User: The target is the CoA carboxyltransferase N-terminal domain of the biotin-dependent acetyl-/propionyl-coenzyme A carboxylase beta6 subunit from Mycobacterium bovis.

Target sequence: MTIMAPEAVGESLDPRDPLLRLSNFFDDGSVELLHERDRSGVLAAAGTVNGVRTIAFCTDGTVMGGAMGVEGCTHIVNAYDTAIEDQSPIVGIWHSGGARLAEGVRALHAVGQVFEAMIRASGYIPQISVVVGFAAGGAAYGPALTDVVVMAPESRVFVTGPDVVRSVTGEDVDMASLGGPETHHKKSGVCHIVADDELDAYDRGRRLVGLFCQQGHFDRSKAE

Starting minibinder: MRSFEERAERGRKALRLMERAAAFFKVDPDISVELKIFEEDGKRHTVLSISAKTGTVRVDSTEDGVKGTLVAEDVELFLFFFILALVALN

The predicted pose of the binder on its target:
Amino acid sequence: MTIMAPEAVGESLDPRDPLLRLSNFFDDGSVELLHERDRSGVLAAAGTVNGVRTIAFCTDGTVMGGAMGVEGCTHIVNAYDTAIEDQSPIVGIWHSGGARLAEGVRALHAVGQVFEAMIRASGYIPQISVVVGFAAGGAAYGPALTDVVVMAPESRVFVTGPDVVRSVTGEDVDMASLGGPETHHKKSGVCHIVADDELDAYDRGRRLVGLFCQQGHFDRSKAE
Amino acid sequence: MRSFEERAERGRKALRLMERAAAFFKVDPDISVELKIFEEDGKRHTVLSISAKTGTVRVDSTEDGVKGTLVAEDVELFLFFFILALVALN
């Protein structure tokens, strides 16, 4: 029995708080953490979406901007392993500057293990990304590997460029015309859904879980 | 070590994911992403290659292990492709 999610009260929670975001995504009261909260920059949980068992992870934008190190990536890989074993959809909620530079090559290896889990999940379980803030480096590449990407209007996805790196590392720069959801929707053709706001992004992700599970449930009923 | 058949299947998945990511990030329209599977000197190769004006990646997997090369002006993007190919074929 996993620990039930603490109740999200509005008394001082940072809107980037991963438990708040997971609670906004899952059915009320259904969040079960897959690990104790820590400072890894990632929180993973199981829960239900309209009664459908779903695994999710959320980067913690309050810890080093959501940067992913060895421990955070391990939580993501374990979430993928859980979802694959359960044959459940997996949802990533992204708000992250990418790999933790202070951990050096070990963080890059750890991000590679997240990509490896995505390869194992591909064609087997639905993978949905909900991008709710900036996503750079490894955090930009992760969503690009999933089946559907939902972007909140504040979200930004950056791959390269010195200005992108400086913006991620602490400069407050408006990059809407360069990396925002309208740019990806119109120019790349890969952003599948642009939501009206963050809560709408969660609602659209929840609807996608329902659609994919109807499809996968029917197609996989004969797997046994 | 993964079997040849498993590495080949993972290579096909990785090829598809690389093509998806290239489209998502608007990578150079002249980019070439290839998977080649062949036998040479008694070893069965699974090779993922990416070529563009701004960089190249080649990862070659055999029964003896994985060898890779990366040459890039756009280091972050091609490092991503390199890592993806390595984890797929390892």

Advisor: All structures and outcomes here are a model's predictions, plausible but unconfirmed by experiment.

User: What happens on swapping the binder's leucine 17 to methionine? It sits in the first helix, against target Ile119 and Leu145.

Advisor: The swap is predicted to be advantageous and becomes the baseline. Met17 keeps both contacts and adds target Met118, probably because its longer, flexible chain reaches further into this hydrophobic patch.

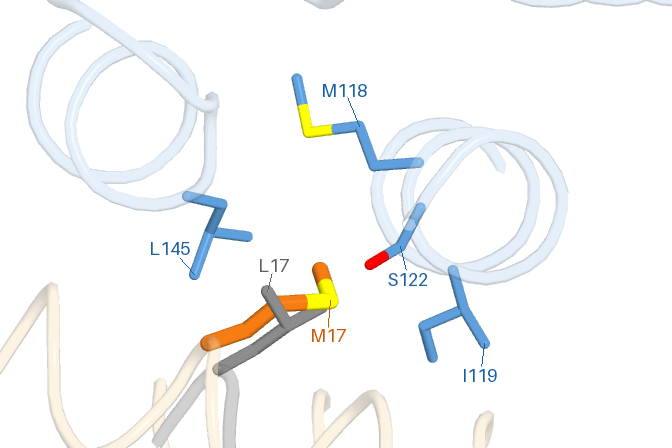
Leucine 17 to methionine, with the old side chain gray, the new one orange, and target Met118, Ile119, Ser122 and Leu145 blue. Here and below, any dashes link polar atoms that lie close in one sampled model; some don't hold up in repeat predictions, and the text doesn't count them.

User: What about alanine 21 to phenylalanine with alanine 23 to threonine? In that helix, the former grazes target Ala144 and Leu145, the latter Ser188 and Val190.

Advisor: This pair is predicted to be damaging, so the baseline stays. Phe21 meets target Tyr141, Ala144 and Leu145, and Thr23 meets Val190. Binder Phe25 loses target Tyr141, suggesting that the new ring crowds its neighbor, though neither swap is isolated.

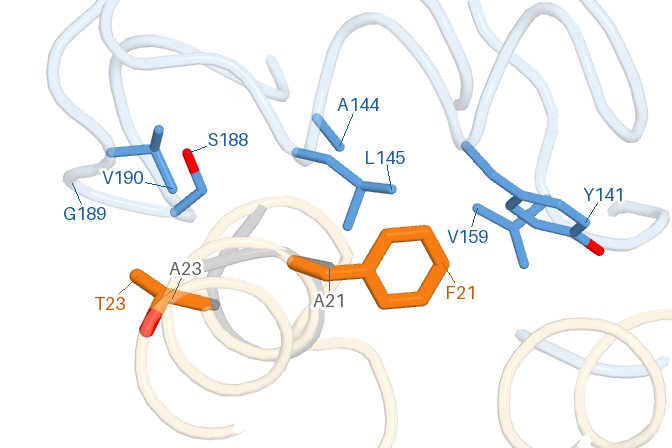
Alanine 21 to phenylalanine and alanine 23 to threonine, near target Tyr141, Ala144, Leu145 and Val190.

User: And phenylalanine 24 to tyrosine? This first-helix ring lies against target Ala144, Val157, His184 and Val190.

Advisor: It is predicted to be severely damaging and is dropped. The model finds no reliable placement for the binder. The added hydroxyl may fit poorly in a largely nonpolar pocket.

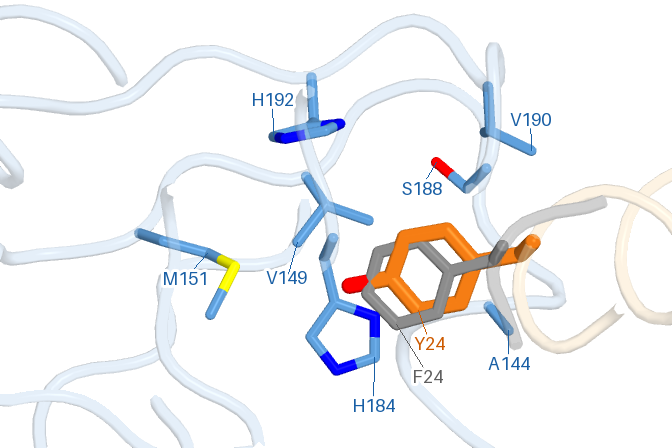
Phenylalanine 24 to tyrosine, with target Ala144, Val149, Met151, His184 and Val190.

User: How do lysine 26 to tryptophan and aspartate 74 to threonine fare? Both are in loops, where Lys26 contacts target Lys187 and Asp74 brushes Thr160.

Advisor: They are predicted to be tolerated, without gain, and are not kept. Trp26 reaches target Val165, Thr169 and Glu171, and Thr74 meets Val164. These loop contacts may simply add little.

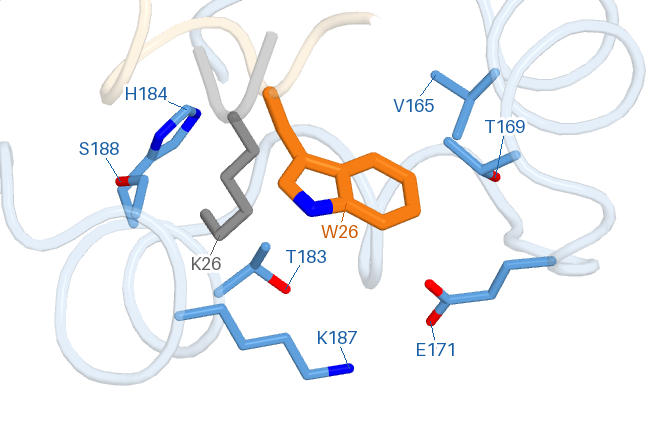
Lysine 26 to tryptophan, with target Val165, Thr169, Glu171 and Lys187.

User: This round pairs alanine 23 to lysine with aspartate 60 to glutamate. Ala23 skims target Ser188 and Val190, while Asp60, in the third strand, has no lasting target contact.

Advisor: The pair is predicted to be advantageous and joins the baseline. The binder shifts, but Lys23 only skims the same residues and Glu60 finds no steady partner, so the contacts leave the gain unexplained.

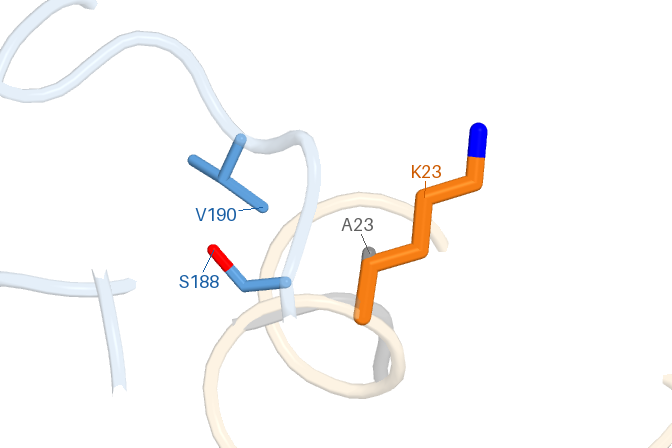
Alanine 23 to lysine, beside target Ser188 and Val190.

User: In the second helix, what of leucine 84 to tyrosine with alanine 88 to aspartate? Leu84 rests on target Phe115, Ile119 and Leu145, and Ala88 just reaches Ile119.

Advisor: Together they are predicted to be severely damaging, and both are discarded. No dependable complex emerges. Either a bulky polar ring or a charge could disrupt this hydrophobic surface.

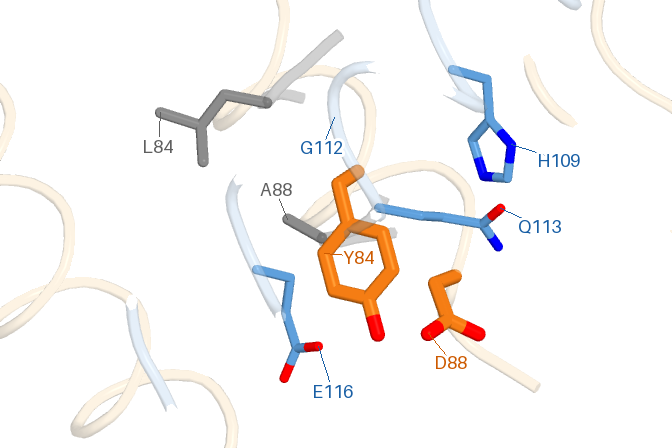
Leucine 84 to tyrosine and alanine 88 to aspartate, with the old binder overlaid on the new pose near target His109, Gly112, Gln113 and Glu116.

User: And glutamate 63 to aspartate, in a loop with no regular target contact?

Advisor: This is predicted to be neutral, leaving the baseline unchanged. The pose moves, but Asp63 also lacks a steady partner, which is probably why shortening it matters little.

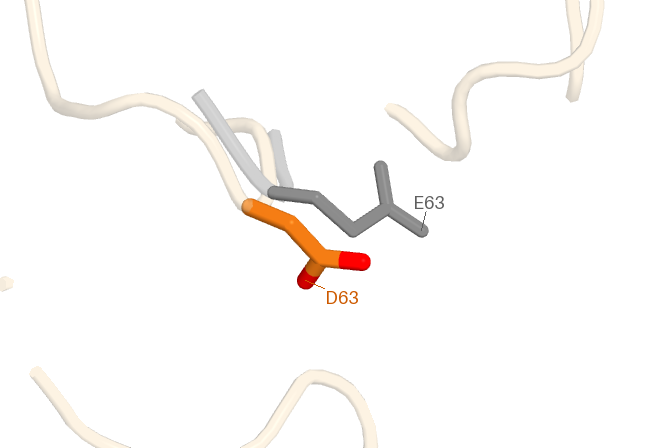
Glutamate 63 to aspartate, with no target residue close enough to show.

User: What about returning methionine 17 to leucine, plus aspartate 74 to asparagine? Met17 touches target Met118, Ile119 and Leu145, and Asp74 grazes Thr160.

Advisor: The combination is predicted to be damaging and is set aside. The binder shifts, and Asn74 hydrogen-bonds to target Thr160, but Leu17 misses Met118. Given the first round, losing methionine is the likelier cause.

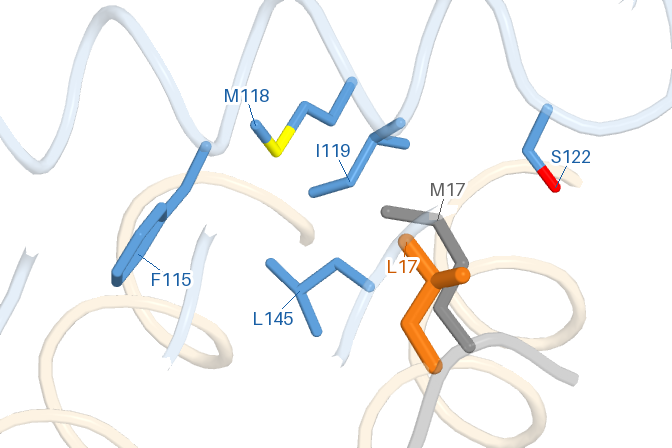
Methionine 17 to leucine, with target Met118, Ile119 and Leu145.

User: Next come arginine 20 to lysine, lysine 23 to glutamate and glutamate 76 to aspartate. Arg20 hydrogen-bonds to the target backbone at Leu145 and Thr146. Lys23 brushes target Ser188 and Val190, and second-helix Glu76 brushes Tyr141, Val159 and Thr160.

Advisor: These are predicted to be damaging, and the baseline holds. In a shifted pose, Lys20 bonds to the target backbone at Thr146 and Asp147, and Asp76 bonds to Tyr141 and Gly161. Glu23 lies near target Glu224, so repulsion may contribute, as may binder Phe80 losing target Val111 and Gly138.

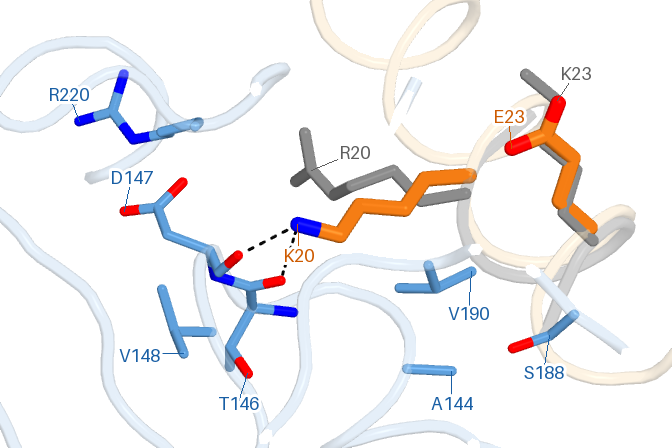
Arginine 20 to lysine and lysine 23 to glutamate, with target Thr146, Asp147, Ser188 and Val190.

User: How about lysine 13 to arginine with aspartate 74 to asparagine? First-helix Lys13 contacts target Ile119 and Ser122, bonding to the latter's backbone, and Asp74 still grazes Thr160.

Advisor: They are predicted to be slightly advantageous, and both carry forward. The pose shifts, and Arg13 bonds to the target backbone at Ile119, Arg120 and Ser122, while Asn74 only grazes Thr160. Arginine's extra hydrogen-bond donors plausibly suit the carbonyls at this helix end, though its effect is not isolated.

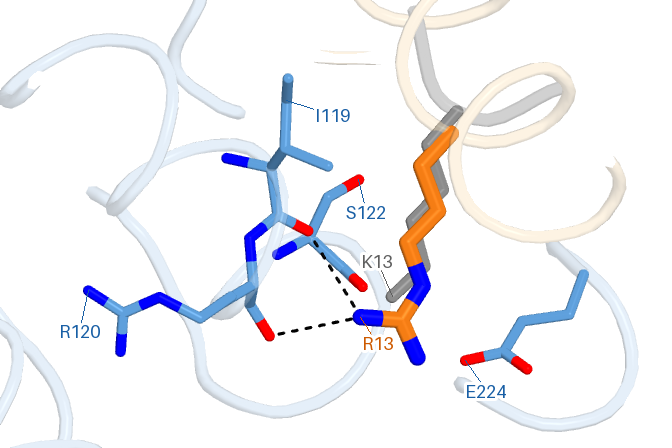
Lysine 13 to arginine, with target Ile119, Arg120 and Ser122.

User: What of arginine 13 to tryptophan with alanine 88 to tryptophan? Arg13 makes those backbone bonds, and Ala88 lightly touches target Ile119.

Advisor: This round is predicted to be severely damaging and is not kept. The binder has no trustworthy pose, so there are no contacts to show which large ring is responsible.

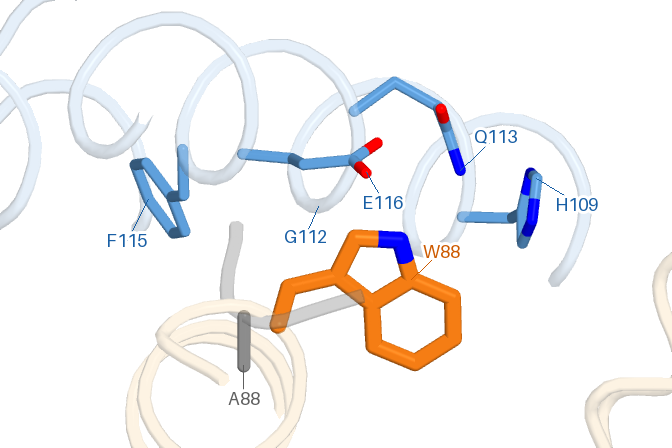
Alanine 88 to tryptophan, with the old binder overlaid on the new pose near target Gly112, Phe115 and Glu116.

User: And arginine 10 to leucine, arginine 16 to isoleucine and glutamate 76 to histidine? In the first helix, Arg10 contacts target Ile119 and forms a salt bridge with Glu116, while Arg16 skims Ser122. Glu76 rests on target Thr160.

Advisor: The trio is predicted to be severely damaging, so the baseline stands. The binder moves, and His76 contacts target residues including Val159 through Pro162 and His185. Ile16 has no steady partner, and Leu10 retains only target Ile119. Losing the salt bridge may hurt, as may binder Arg2 approaching the like-charged target Arg120.

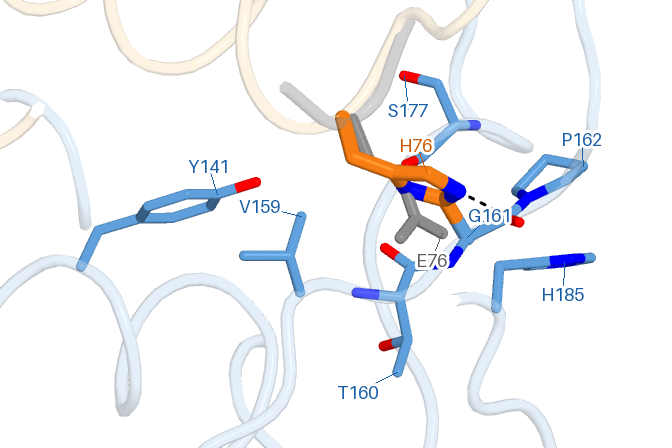
Glutamate 76 to histidine, with the old binder overlaid on the new pose near target Tyr141, Thr160, Gly161 and His185.

User: What about arginine 13 to tryptophan, lysine 26 to asparagine and phenylalanine 80 to tryptophan? Arg13 has its backbone bonds, and Lys26 touches target Ser188. Second-helix Phe80 sits among target Leu108, Val111, Phe115, Gly137, Gly138 and Tyr141.

Advisor: Predicted to be slightly advantageous, all three enter the baseline. Trp80 keeps those contacts and adds target Ala99, perhaps filling the pocket better, though no swap can take sole credit. Asn26 has no lasting contact, and Trp13 lies on target Ser122 and Gly123. Since Trp13 is accommodated here, Trp88 looks the likelier problem in the earlier pairing.

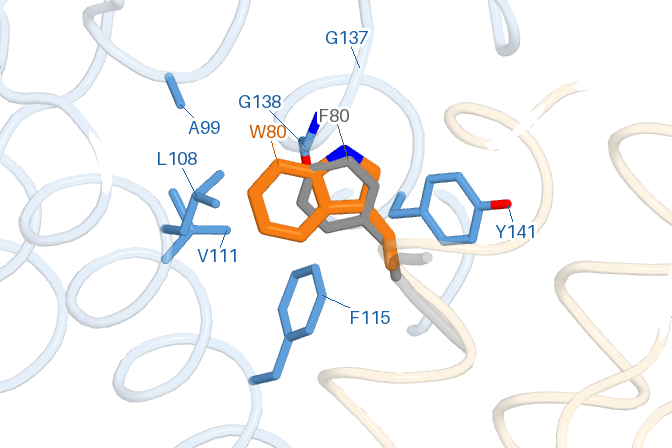
Phenylalanine 80 to tryptophan, with target Ala99, Leu108, Val111, Phe115 and Tyr141.

User: How do phenylalanine 25 to leucine and tryptophan 80 to tyrosine compare? First-helix Phe25 contacts target Ala140, Tyr141, Ala144, Val157 and Val159, and Trp80 occupies that pocket.

Advisor: They are predicted to be tolerated, but the baseline remains. Leu25 loses target Val157 and Tyr80 loses Ala99. Both apparently preserve enough packing, and a new bond from binder Asn74 to target Thr160 may compensate.

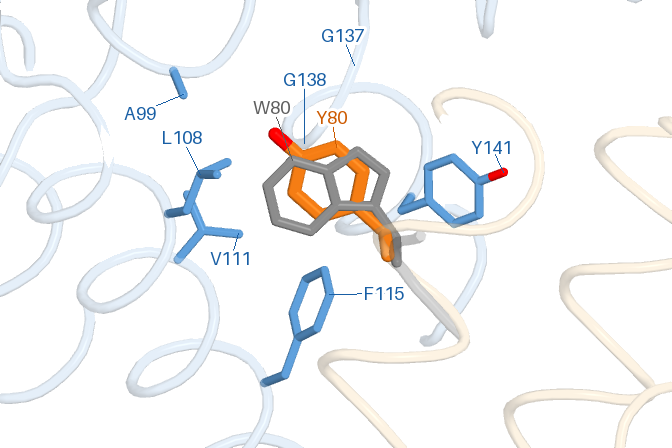
Tryptophan 80 to tyrosine, with target Ala99, Val111, Phe115 and Tyr141.

User: And glutamate 9 to lysine with phenylalanine 25 to isoleucine? First-helix Glu9 has no steady target contact, and Phe25 sits as before.

Advisor: The pair is predicted to be severely damaging and is dropped. Lys9 finds no partner, Ile25 retains only target Tyr141 and Val159, and binder Met17 loses target Met118 and Ile119. Isoleucine, branched near the backbone, may fit worse than leucine, but the charge reversal could also be responsible.

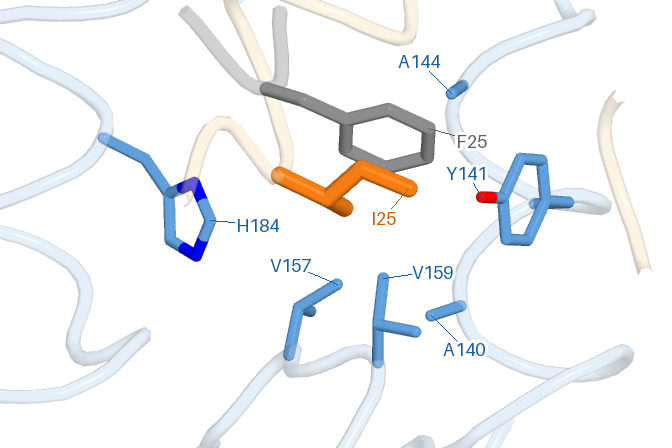
Phenylalanine 25 to isoleucine, with target Ala140, Tyr141, Ala144, Val157 and Val159.

User: What does glutamate 9 to aspartate do alone, at that same noncontacting position?

Advisor: It is predicted to be severely damaging, so Glu9 stays. Asp9 makes no steady contact, yet the binder shifts and Met17 again loses target Met118 and Ile119. Direct contacts cannot explain this. Glu9 may stabilize its helix, and the previous loss cannot be pinned on Ile25 alone.

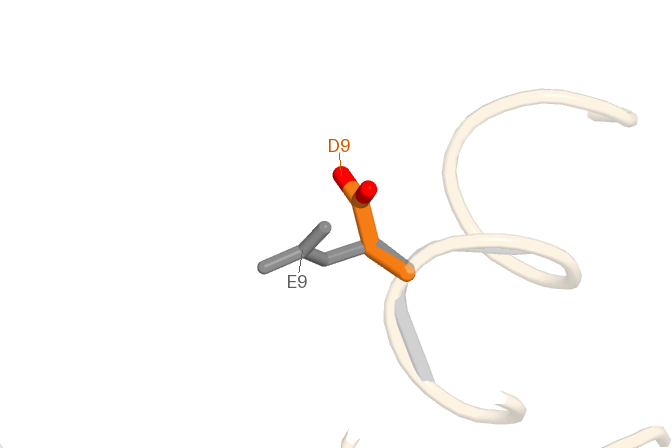
Glutamate 9 to aspartate, with the old binder overlaid on the new pose and no target residue close enough to show.

User: Which design is best overall?

Advisor: The baseline carrying Trp13, Met17, Lys23, Asn26, Glu60, Asn74 and Trp80 is predicted to be far better than the start, with a confidently modelled interface.

Its sequence: MRSFEERAERGRWALRMMERAAKFFNVDPDISVELKIFEEDGKRHTVLSISAKTGTVRVESTEDGVKGTLVAENVELFLWFFILALVALN

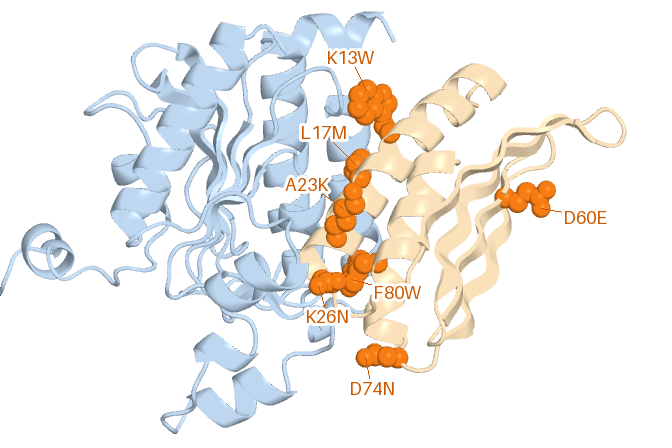
The final complex, with the target pale blue, the binder pale orange and side chains changed from the start as orange spheres.

User: What does this target want from a binder?

Advisor: The predictions favor a hydrophobic face built from two helices. On the first, flexible Met17 covers target Met118, Ile119 and Leu145, while Phe24 and Phe25 pack around Ala144 and Val157. On the second, a large aromatic at 80 fills the pocket by target Phe115 and Tyr141, supported by nonpolar Leu77, Phe81, Leu84 and Val87.

Around that face, they favor binder Arg2 and Arg10 pairing with target Glu116, and Arg20 engaging target Asp147 and the nearby backbone. Binder position 13 accepts arginine or tryptophan.

They disfavor tyrosine at binder position 24 and aspartate at 9. Combined swaps also caution against lysine at 9, bulk at 21, 84 or 88, and negative charge at 23 or 88.